# Design review: a minibinder for a MarR-type domain

The target is an HTH marR-type domain-containing protein from Alphaproteobacteria.

Target sequence: MSNGSAFRNAVLSGTFTYTPRPDPVPADLRMSWGLAVLLLALLYSKGKKSNFQKLQFLAHSVRLPEGREEVRGLLAGQYRPSEVSVRVEPSLNRAVSLAYGLKLVKIERGVSVTLTDSGKTTAEAIAKAGDLLEEELKFLREVAPRVTDILMKRVWRLEDLI

Starting binder sequence: SLWDEIRGGYRRYRRYDRRGAGSLTEEELEEALDLLDDIYFFLRFMFPPDPDYEEESREILEDLRRTRPELERSYRRHQRRRRQ

Backbone model:
């Protein structure tokens, strides 16, 4: 049984309940964290749509306070894009697969990731619900609209790899 | 499936590439390069979880790598002309 099944079932059934407590996040909630980050990143992106490069960048950047501040500095012109370290987050890969299978996102024009109506409803519920994602939500709301395709080309350096 | 979506994106890219970079408008070149970069990113870094698609993925990656330079040169030529 996969680590994401409990969260997925709760979201699909409409009975998802989260009671915040001062405790460490278990492995199942880390998988749910990836899905929540995906849906929030899309919610705050223009048109409720994004692409894989932006989503991975946001997922990597949002994880820790240092990463969030690094990106704020990048957008403020304090760094060159080549100075920013990024890594692919496997939890986001799994979140994309899960969200697609749950019909929370769709793929348009073969590459654009867009929230469906149910995905938007779920993302809005997550945005309203959680103490645990407060800093992540603030970051994504601020930053997701400012991430551009040009910036992604410089951060991921695809032209050097292709 | 998600793989069918990516495959569909690749087929859209191929339609642009078959026409030849010289016959595409600046807007079409931008769309083709955006498709290419997104498909490449998915296949290269998000890695398909299913070994059944590994060979197809490798073939697509090689095709994207081989075909990108002419599209990019044509796109940059259009941008230079517009600035003049």
């Amino acid at each position: 049984m996969s680590n994401g099944s409990a969260f997925r079932n709760a979201v699909l059934s409409g009975t998802f309940t989260y009671t915040p407590r001062p405790d460490p996040v278990p492995a199942d909630l880390r998988m749910s964290w990836g899905l929540a980050v995906l849906l929030l990143a899309l919610l705050y992106s223009k048109g409720k749509k994004s692409n894989f490069q932006k989503l991975q960048f946001l997922a990597h950047s949002v994880r820790l306070p240092e990463g969030r501040e690094e990106v704020r500095g990048l957008l403020a012109g304090q760094y060159r894009p080549s100075e920013v370290s990024v890594r692919v987050e496997p939890s986001l890969n799994r979140a994309v697969s899960l969200a697609y299978g749950l019909k929370l996102v769709k793929i348009e024009r073969g590459v654009s990731v867009t929230l469906t109506d149910s995905g938007k409803t779920t993302a809005e519920a997550i945005a309203k619900a959680g103490d645990l994602l407060e800093e992540e939500l603030k970051f994504l709301r601020e930053v997701a609209p400012r991430v551009t395709d040009i910036l992604m080309k410089r951060v991921w350096r695809l032209e050097d790899l292709i | 499936s998600l793989w069918d979506e990516i495959r569909g994106g690749y087929r859209r890219y191929r339609r642009y590439d078959r026409r030849g970079a010289g016959s595409l408008t600046e807007e079409e070149l931008e769309e083709a390069l955006d498709l290419l970069d997104d498909i490449y990113f998915f296949l290269r870094f998000m890695f398909p979880p299913d070994p059944d698609y590994e060979e197809e993925s490798r073939e697509i990656l090689e095709d994207l790598r081989r075909t990108r330079p002419e599209l990019e040169r044509s796109y940059r030529r259009h941008q230079r002309r517009r600035r003049q």

All structures and outcomes here come from computation, not from experiment.

## 1. I6V and F45Y

Together, I6V and F45Y are predicted to be helpful, and the variant becomes the current lead. In binder helix 1, Val6 gives up isoleucine's contact with target Phe52 and only grazes Gly110. In helix 2, Tyr45 keeps target Val88 but loses Leu161. These lost contacts do not explain the gain.

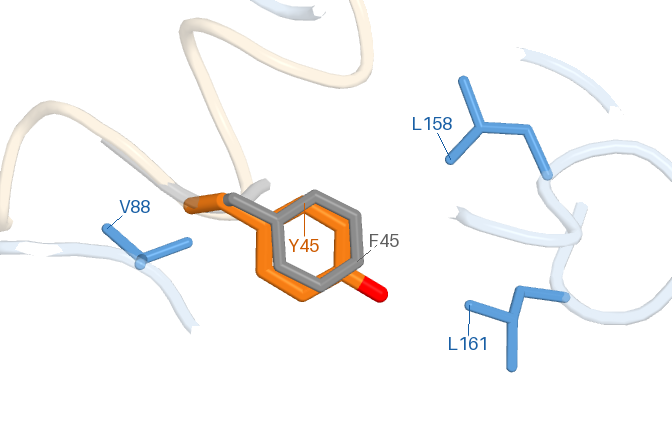
F45Y near target Val88, Leu158 and Leu161, with the old side chain gray, the new one orange and target residues blue. Dashes in these pictures mark polar contacts in a single prediction; only those that persist from model to model count as bonds in the text.

## 2. R12I and F41R

R12I with F41R is predicted to be very harmful and is dropped. No reliable complex emerges. In the lead, binder Arg12 lies against target Arg109, while Phe41 nestles among target Phe52, Gln53, Gln56, Trp156 and Leu158. Putting a charge in that pocket probably costs more than relieving the arginines' repulsion gains.

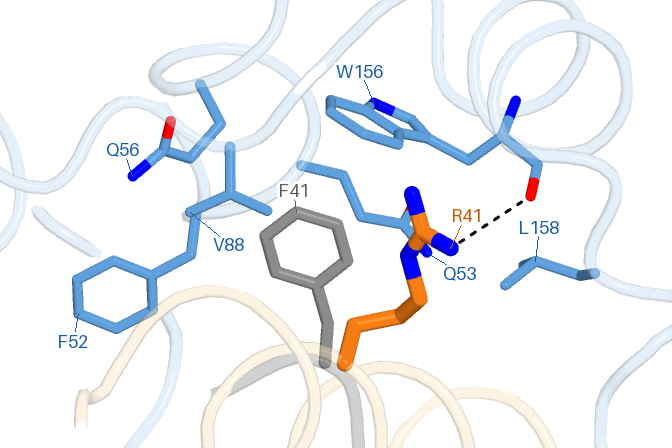
F41R among target Phe52, Gln53, Gln56, Trp156 and Leu158.

## 3. D37N and R65V

The prediction for D37N with R65V is strongly harmful, so the lead stands. Binder Asp37 ordinarily forms a salt bridge with target Lys153 and touches Leu158, while Arg65, in binder helix 3, brushes target Ile162. With both charges removed, the binder cannot be placed reliably; either change could be responsible.

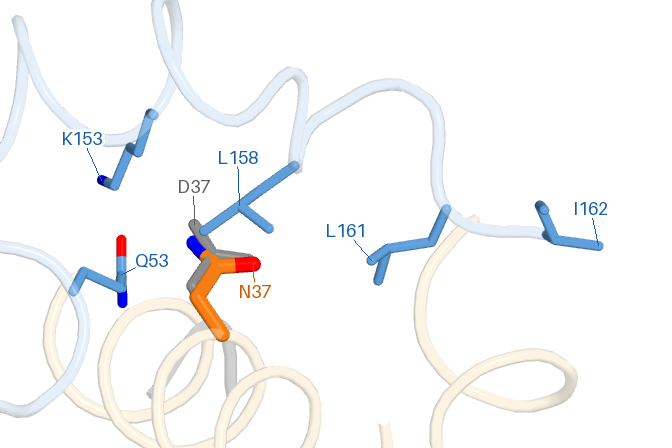
D37N near target Gln53, Lys153 and Leu158.

## 4. D38N and F47A

D38N and F47A are carried forward, as the pair is predicted to be helpful. Binder Asp38 hydrogen-bonds to target Gln53, whereas Asn38 bonds to the backbone of target Phe52, Gly110 and Val111. An amide both donates and accepts hydrogen bonds, which may suit this site. In the binder's loop, Ala47 loses a faint contact with target Asn93. The salt bridge from Asp37 to target Lys153 also disappears.

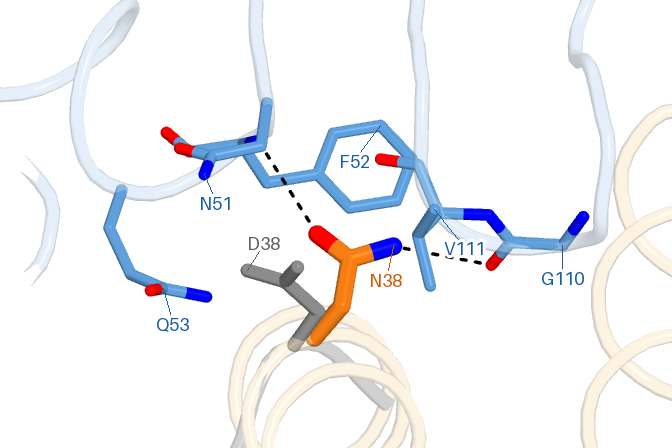
D38N beside target Asn51, Phe52, Gln53, Gly110 and Val111.

## 5. G8E and Y40F

G8E plus Y40F is predicted to be helpful and joins the lead. Binder position 8 makes no lasting contact before or after. Phe40 trades tyrosine's hydrogen bond to the backbone of target Leu161 for packing against that residue, and keeps Ile162. A plain ring may better suit this nonpolar patch, though its effect is not isolated.

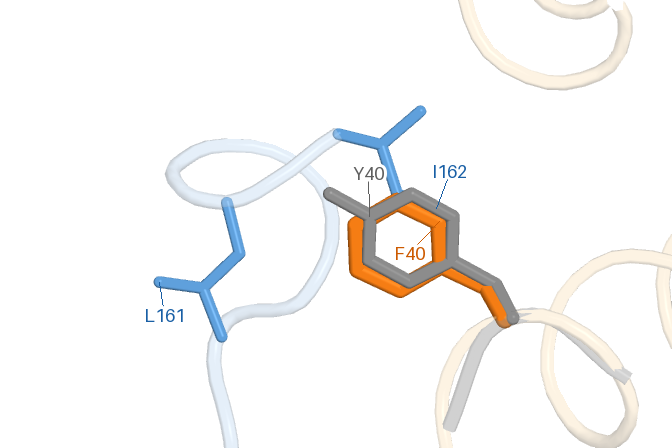
Y40F beside target Leu161 and Ile162.

## 6. E5M and L35F

Predicted to be very harmful, E5M with L35F is set aside. The complex becomes too uncertain to interpret. Methionine cannot replace the hydrogen bond from binder Glu5 to target Tyr100, and a ring replacing binder Leu35, which skims target Arg109, might crowd that target loop.

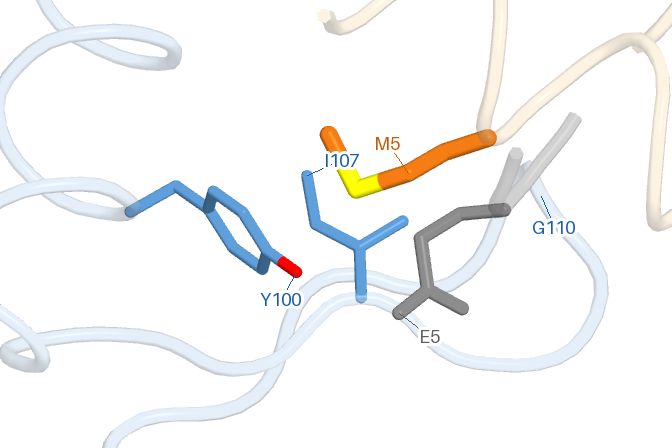
E5M near target Tyr100, Ile107 and Gly110.

## 7. D17V and D37G

D17V with D37G is predicted to be harmful, and neither is kept. Binder position 17 stays out of the interface. Asp37 rests on target Leu158, but Gly37 scarcely reaches Leu158 or Gln53. Lost packing and glycine's tendency to loosen helices are plausible causes.

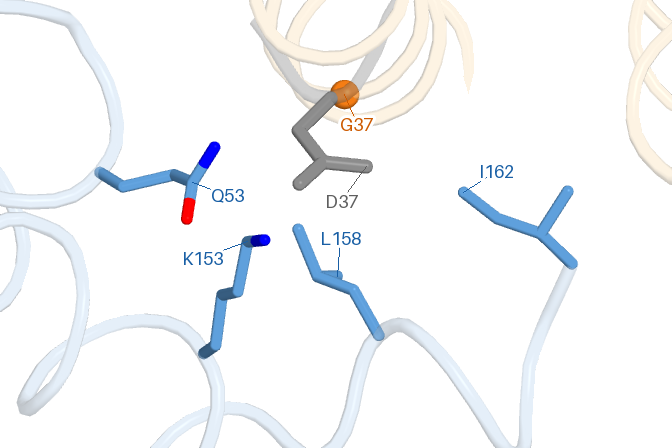
D37G near target Gln53, Lys153 and Leu158.

## 8. F42E and L61M

F42E and L61M are jointly predicted to be helpful, giving a new lead. Binder Glu42 retains phenylalanine's contact with target Phe52 and adds Val111, while position 61 remains off the interface. Binder Asn38 gains a hydrogen bond to target Gln53, and Met46 reaches target Gln56, although Leu2 leaves target Ile107. The slimmer glutamate may let helix 2 settle better.

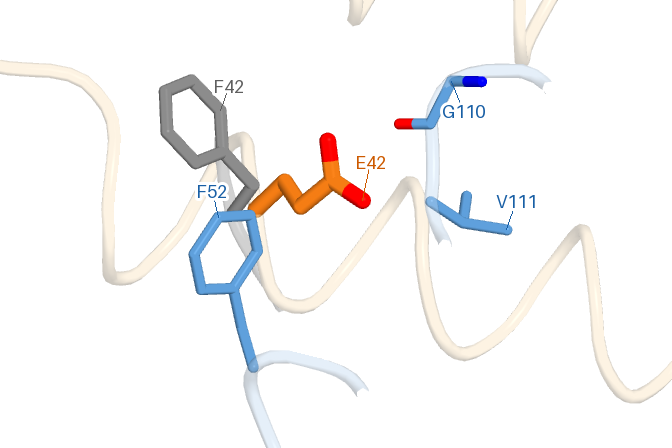
F42E beside target Phe52, Gly110 and Val111.

## 9. D37Q and R65Q

Combining D37Q and R65Q is predicted to be severely harmful, leaving the current lead in place. There, binder Asp37 touches target Leu158 and Arg65 touches target Ile162. The variant has no dependable binding position, so neutral glutamine seems a poor substitute at one or both sites.

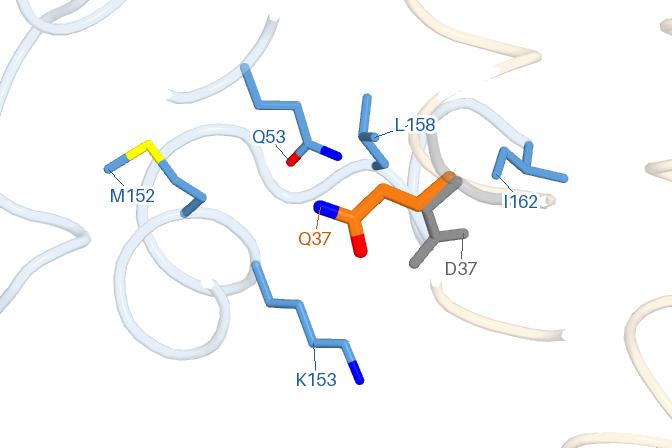
D37Q, laid onto the earlier design's pose, near target Gln53, Lys153 and Leu158.

## 10. D37N and R68H

D37N with R68H is also predicted to be very harmful and is discarded. The changes affect binder residues that meet target Leu158 and Ile162, respectively, and no trustworthy complex results. D37N is shared with step 3, which casts suspicion on it, but an arginine is lost both times.

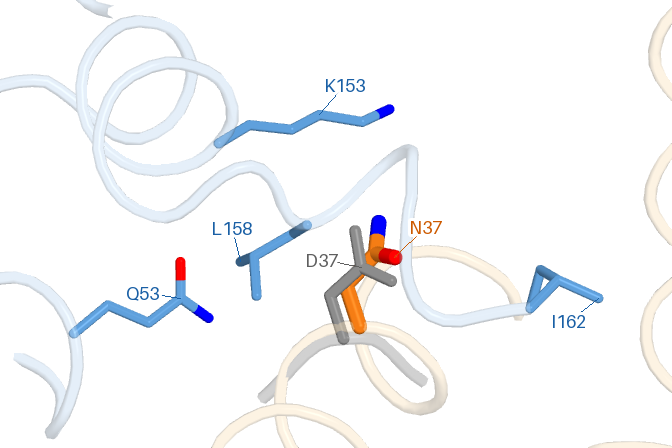
D37N beside target Lys153, Leu158 and Ile162.

## 11. D37G and R68F

For D37G with R68F, the predicted effect is highly harmful, and the lead is retained. Phenylalanine could in principle replace binder Arg68 against target Ile162, yet the binder finds no convincing placement. Gly37 allows one in step 7, on an earlier lead, so R68F may add to the damage.

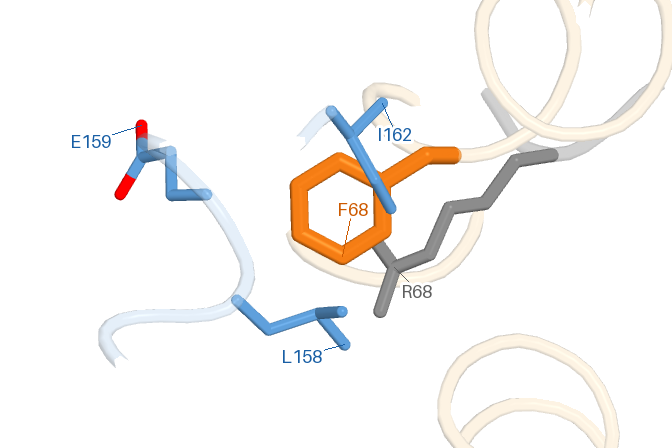
R68F near target Leu158, Glu159 and Ile162.

## 12. S1N and E8D

S1N and E8D are left behind, being predicted to be very harmful together. Binder Ser1 hydrogen-bonds through its backbone to target Tyr100, and Glu8 by now lies against target Arg109. Neither replacement holds a contact, which suggests a looser hold by helix 1. Aspartate may simply be too short.

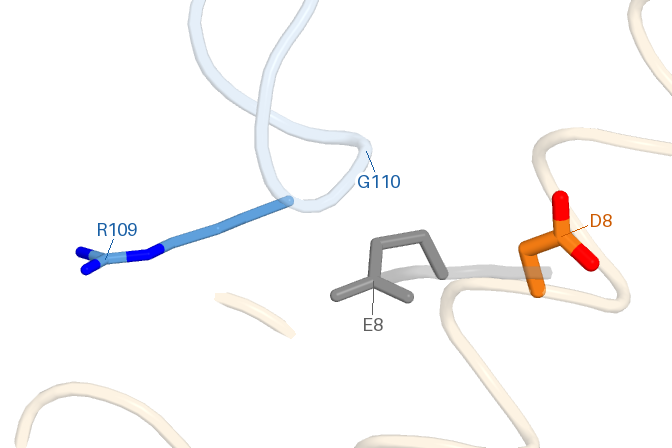
E8D near target Arg109 and Gly110.

## 13. I39F and E42I

I39F with E42I is predicted to be strongly harmful and is not adopted. Binder Phe39 meets target Val111 more fully than isoleucine does, and Ile42 keeps target Phe52 and Val111, so local contacts leave the result unexplained. Elsewhere, binder Met46 loses target Gln56 and Arg65 loses target Ile162, perhaps because added bulk alters the fit.

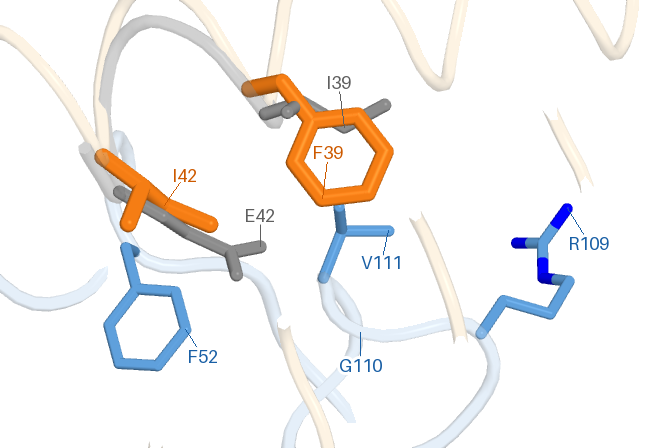
E42I and I39F beside target Phe52, Arg109, Gly110 and Val111.

## 14. E5D and Y45H

The pair E5D and Y45H is predicted to be very harmful, so the lead is unchanged. The binder shifts: His45 contacts target Trp156, whereas Tyr45 contacts target Val88 and Asn93. The shorter Asp5 loses target Tyr100 and Ile107, and binder Ser1 and Leu2 also release Tyr100. The new contacts apparently cannot make up for that anchor.

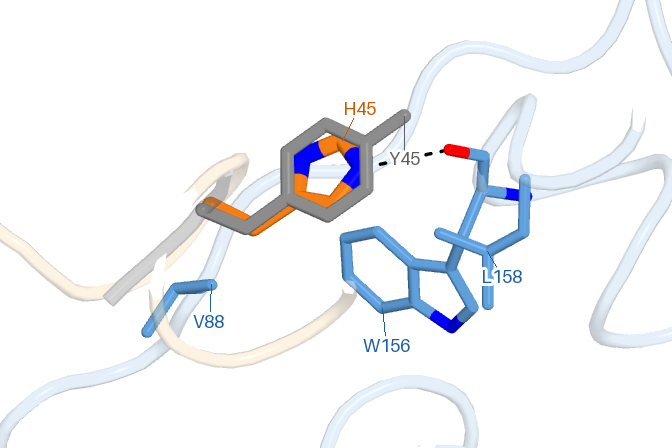
Y45H, with the old binder laid onto the new pose, near target Val88, Trp156 and Leu158.

## 15. N38A and I39W

N38A with I39W is rejected, its predicted effect being severely harmful. Binder Ala38 keeps target Val111 but loses Asn51 and the hydrogen bond to Gln53. Trp39 presses on target Val111, while binder Ser1 and Leu2 leave target Tyr100. Both the missing amide and the large ring could contribute.

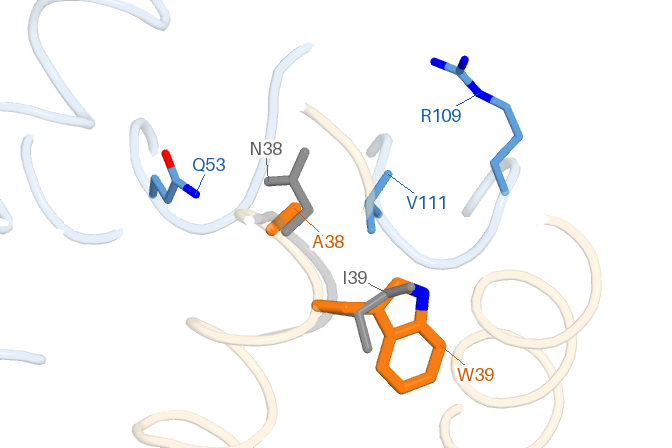
N38A and I39W, with the old binder laid onto the new pose, near target Gln53, Arg109 and Val111.

## 16. L35Y and F41A

L35Y and F41A are predicted to be highly harmful in combination and are not kept. The binder's placement is unresolved. Alanine probably leaves a cavity where binder Phe41 fills the pocket around target Phe52 and Trp156, and tyrosine may be too large for Leu35's place on target Val111.

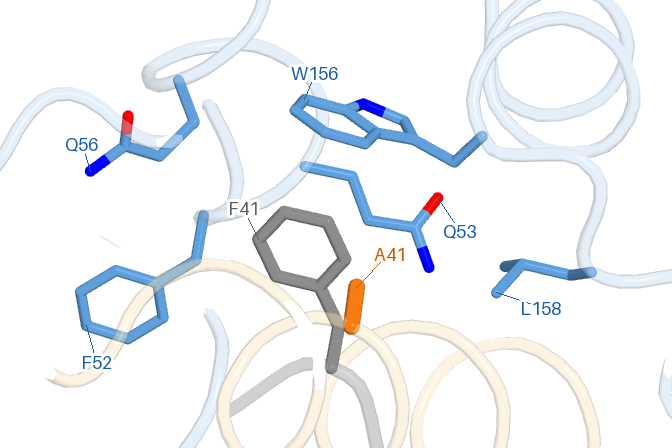
F41A among target Phe52, Gln53, Gln56, Trp156 and Leu158.

## 17. L35V and R68A

L35V with R68A is predicted to be very harmful, and the current lead holds. Shorter side chains could weaken binder Leu35's contact with target Val111 and Arg68's with target Ile162, but without a reliable complex this remains an inference.

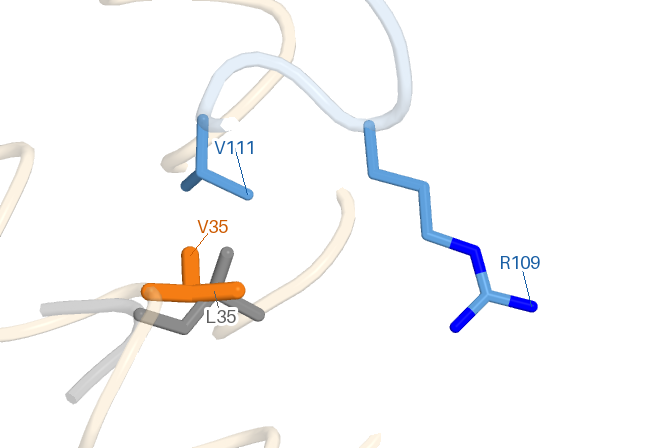
L35V near target Arg109 and Val111.

## The resulting design and what the predictions favor

The best design comes from step 8 and carries I6V, G8E, D38N, Y40F, F42E, F45Y, F47A and L61M. It is predicted to be far better than the start, with a confidently modelled interface.

Final binder sequence: SLWDEVREGYRRYRRYDRRGAGSLTEEELEEALDLLDNIFFELRYMAPPDPDYEEESREIMEDLRRTRPELERSYRRHQRRRRQ

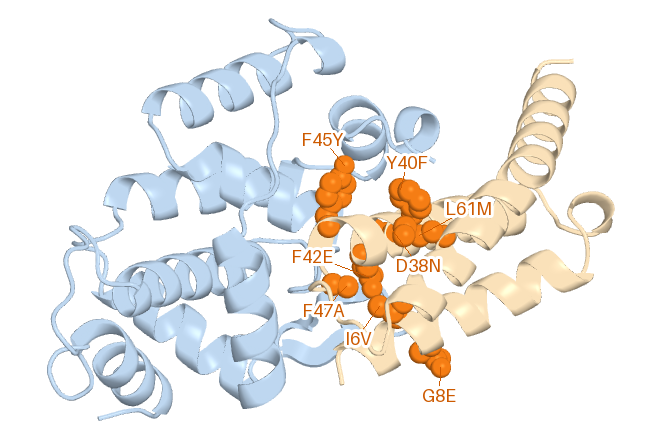
The final complex, with the target pale blue, the binder pale orange and side chains that differ from the start as orange spheres.

The predictions favor an interface centered on binder helix 2, with aromatic Phe41 in the pocket lined by target Phe52, Gln53, Gln56, Trp156 and Leu158. Around it, they favor an amide at 38 for hydrogen bonding, leucine at 35 and glutamate at 42 against target Val111, phenylalanine at 40 against target Leu161 and Ile162, and tyrosine at 45 on target Val88.

On one flank, the favored binder holds target Tyr100 through Ser1, Leu2 and Glu5, and reaches target Arg109 with Glu8. On the other, it keeps Asp37 on target Leu158 and the long Arg65 and Arg68 side chains on target Ile162.

Because every step pairs two changes, preferences at single positions remain tentative. The predictions argue against charging or shrinking binder Phe41, shortening Glu5 or Glu8, putting large rings at 35 or 39, and replacing Asp37, Arg65 or Arg68.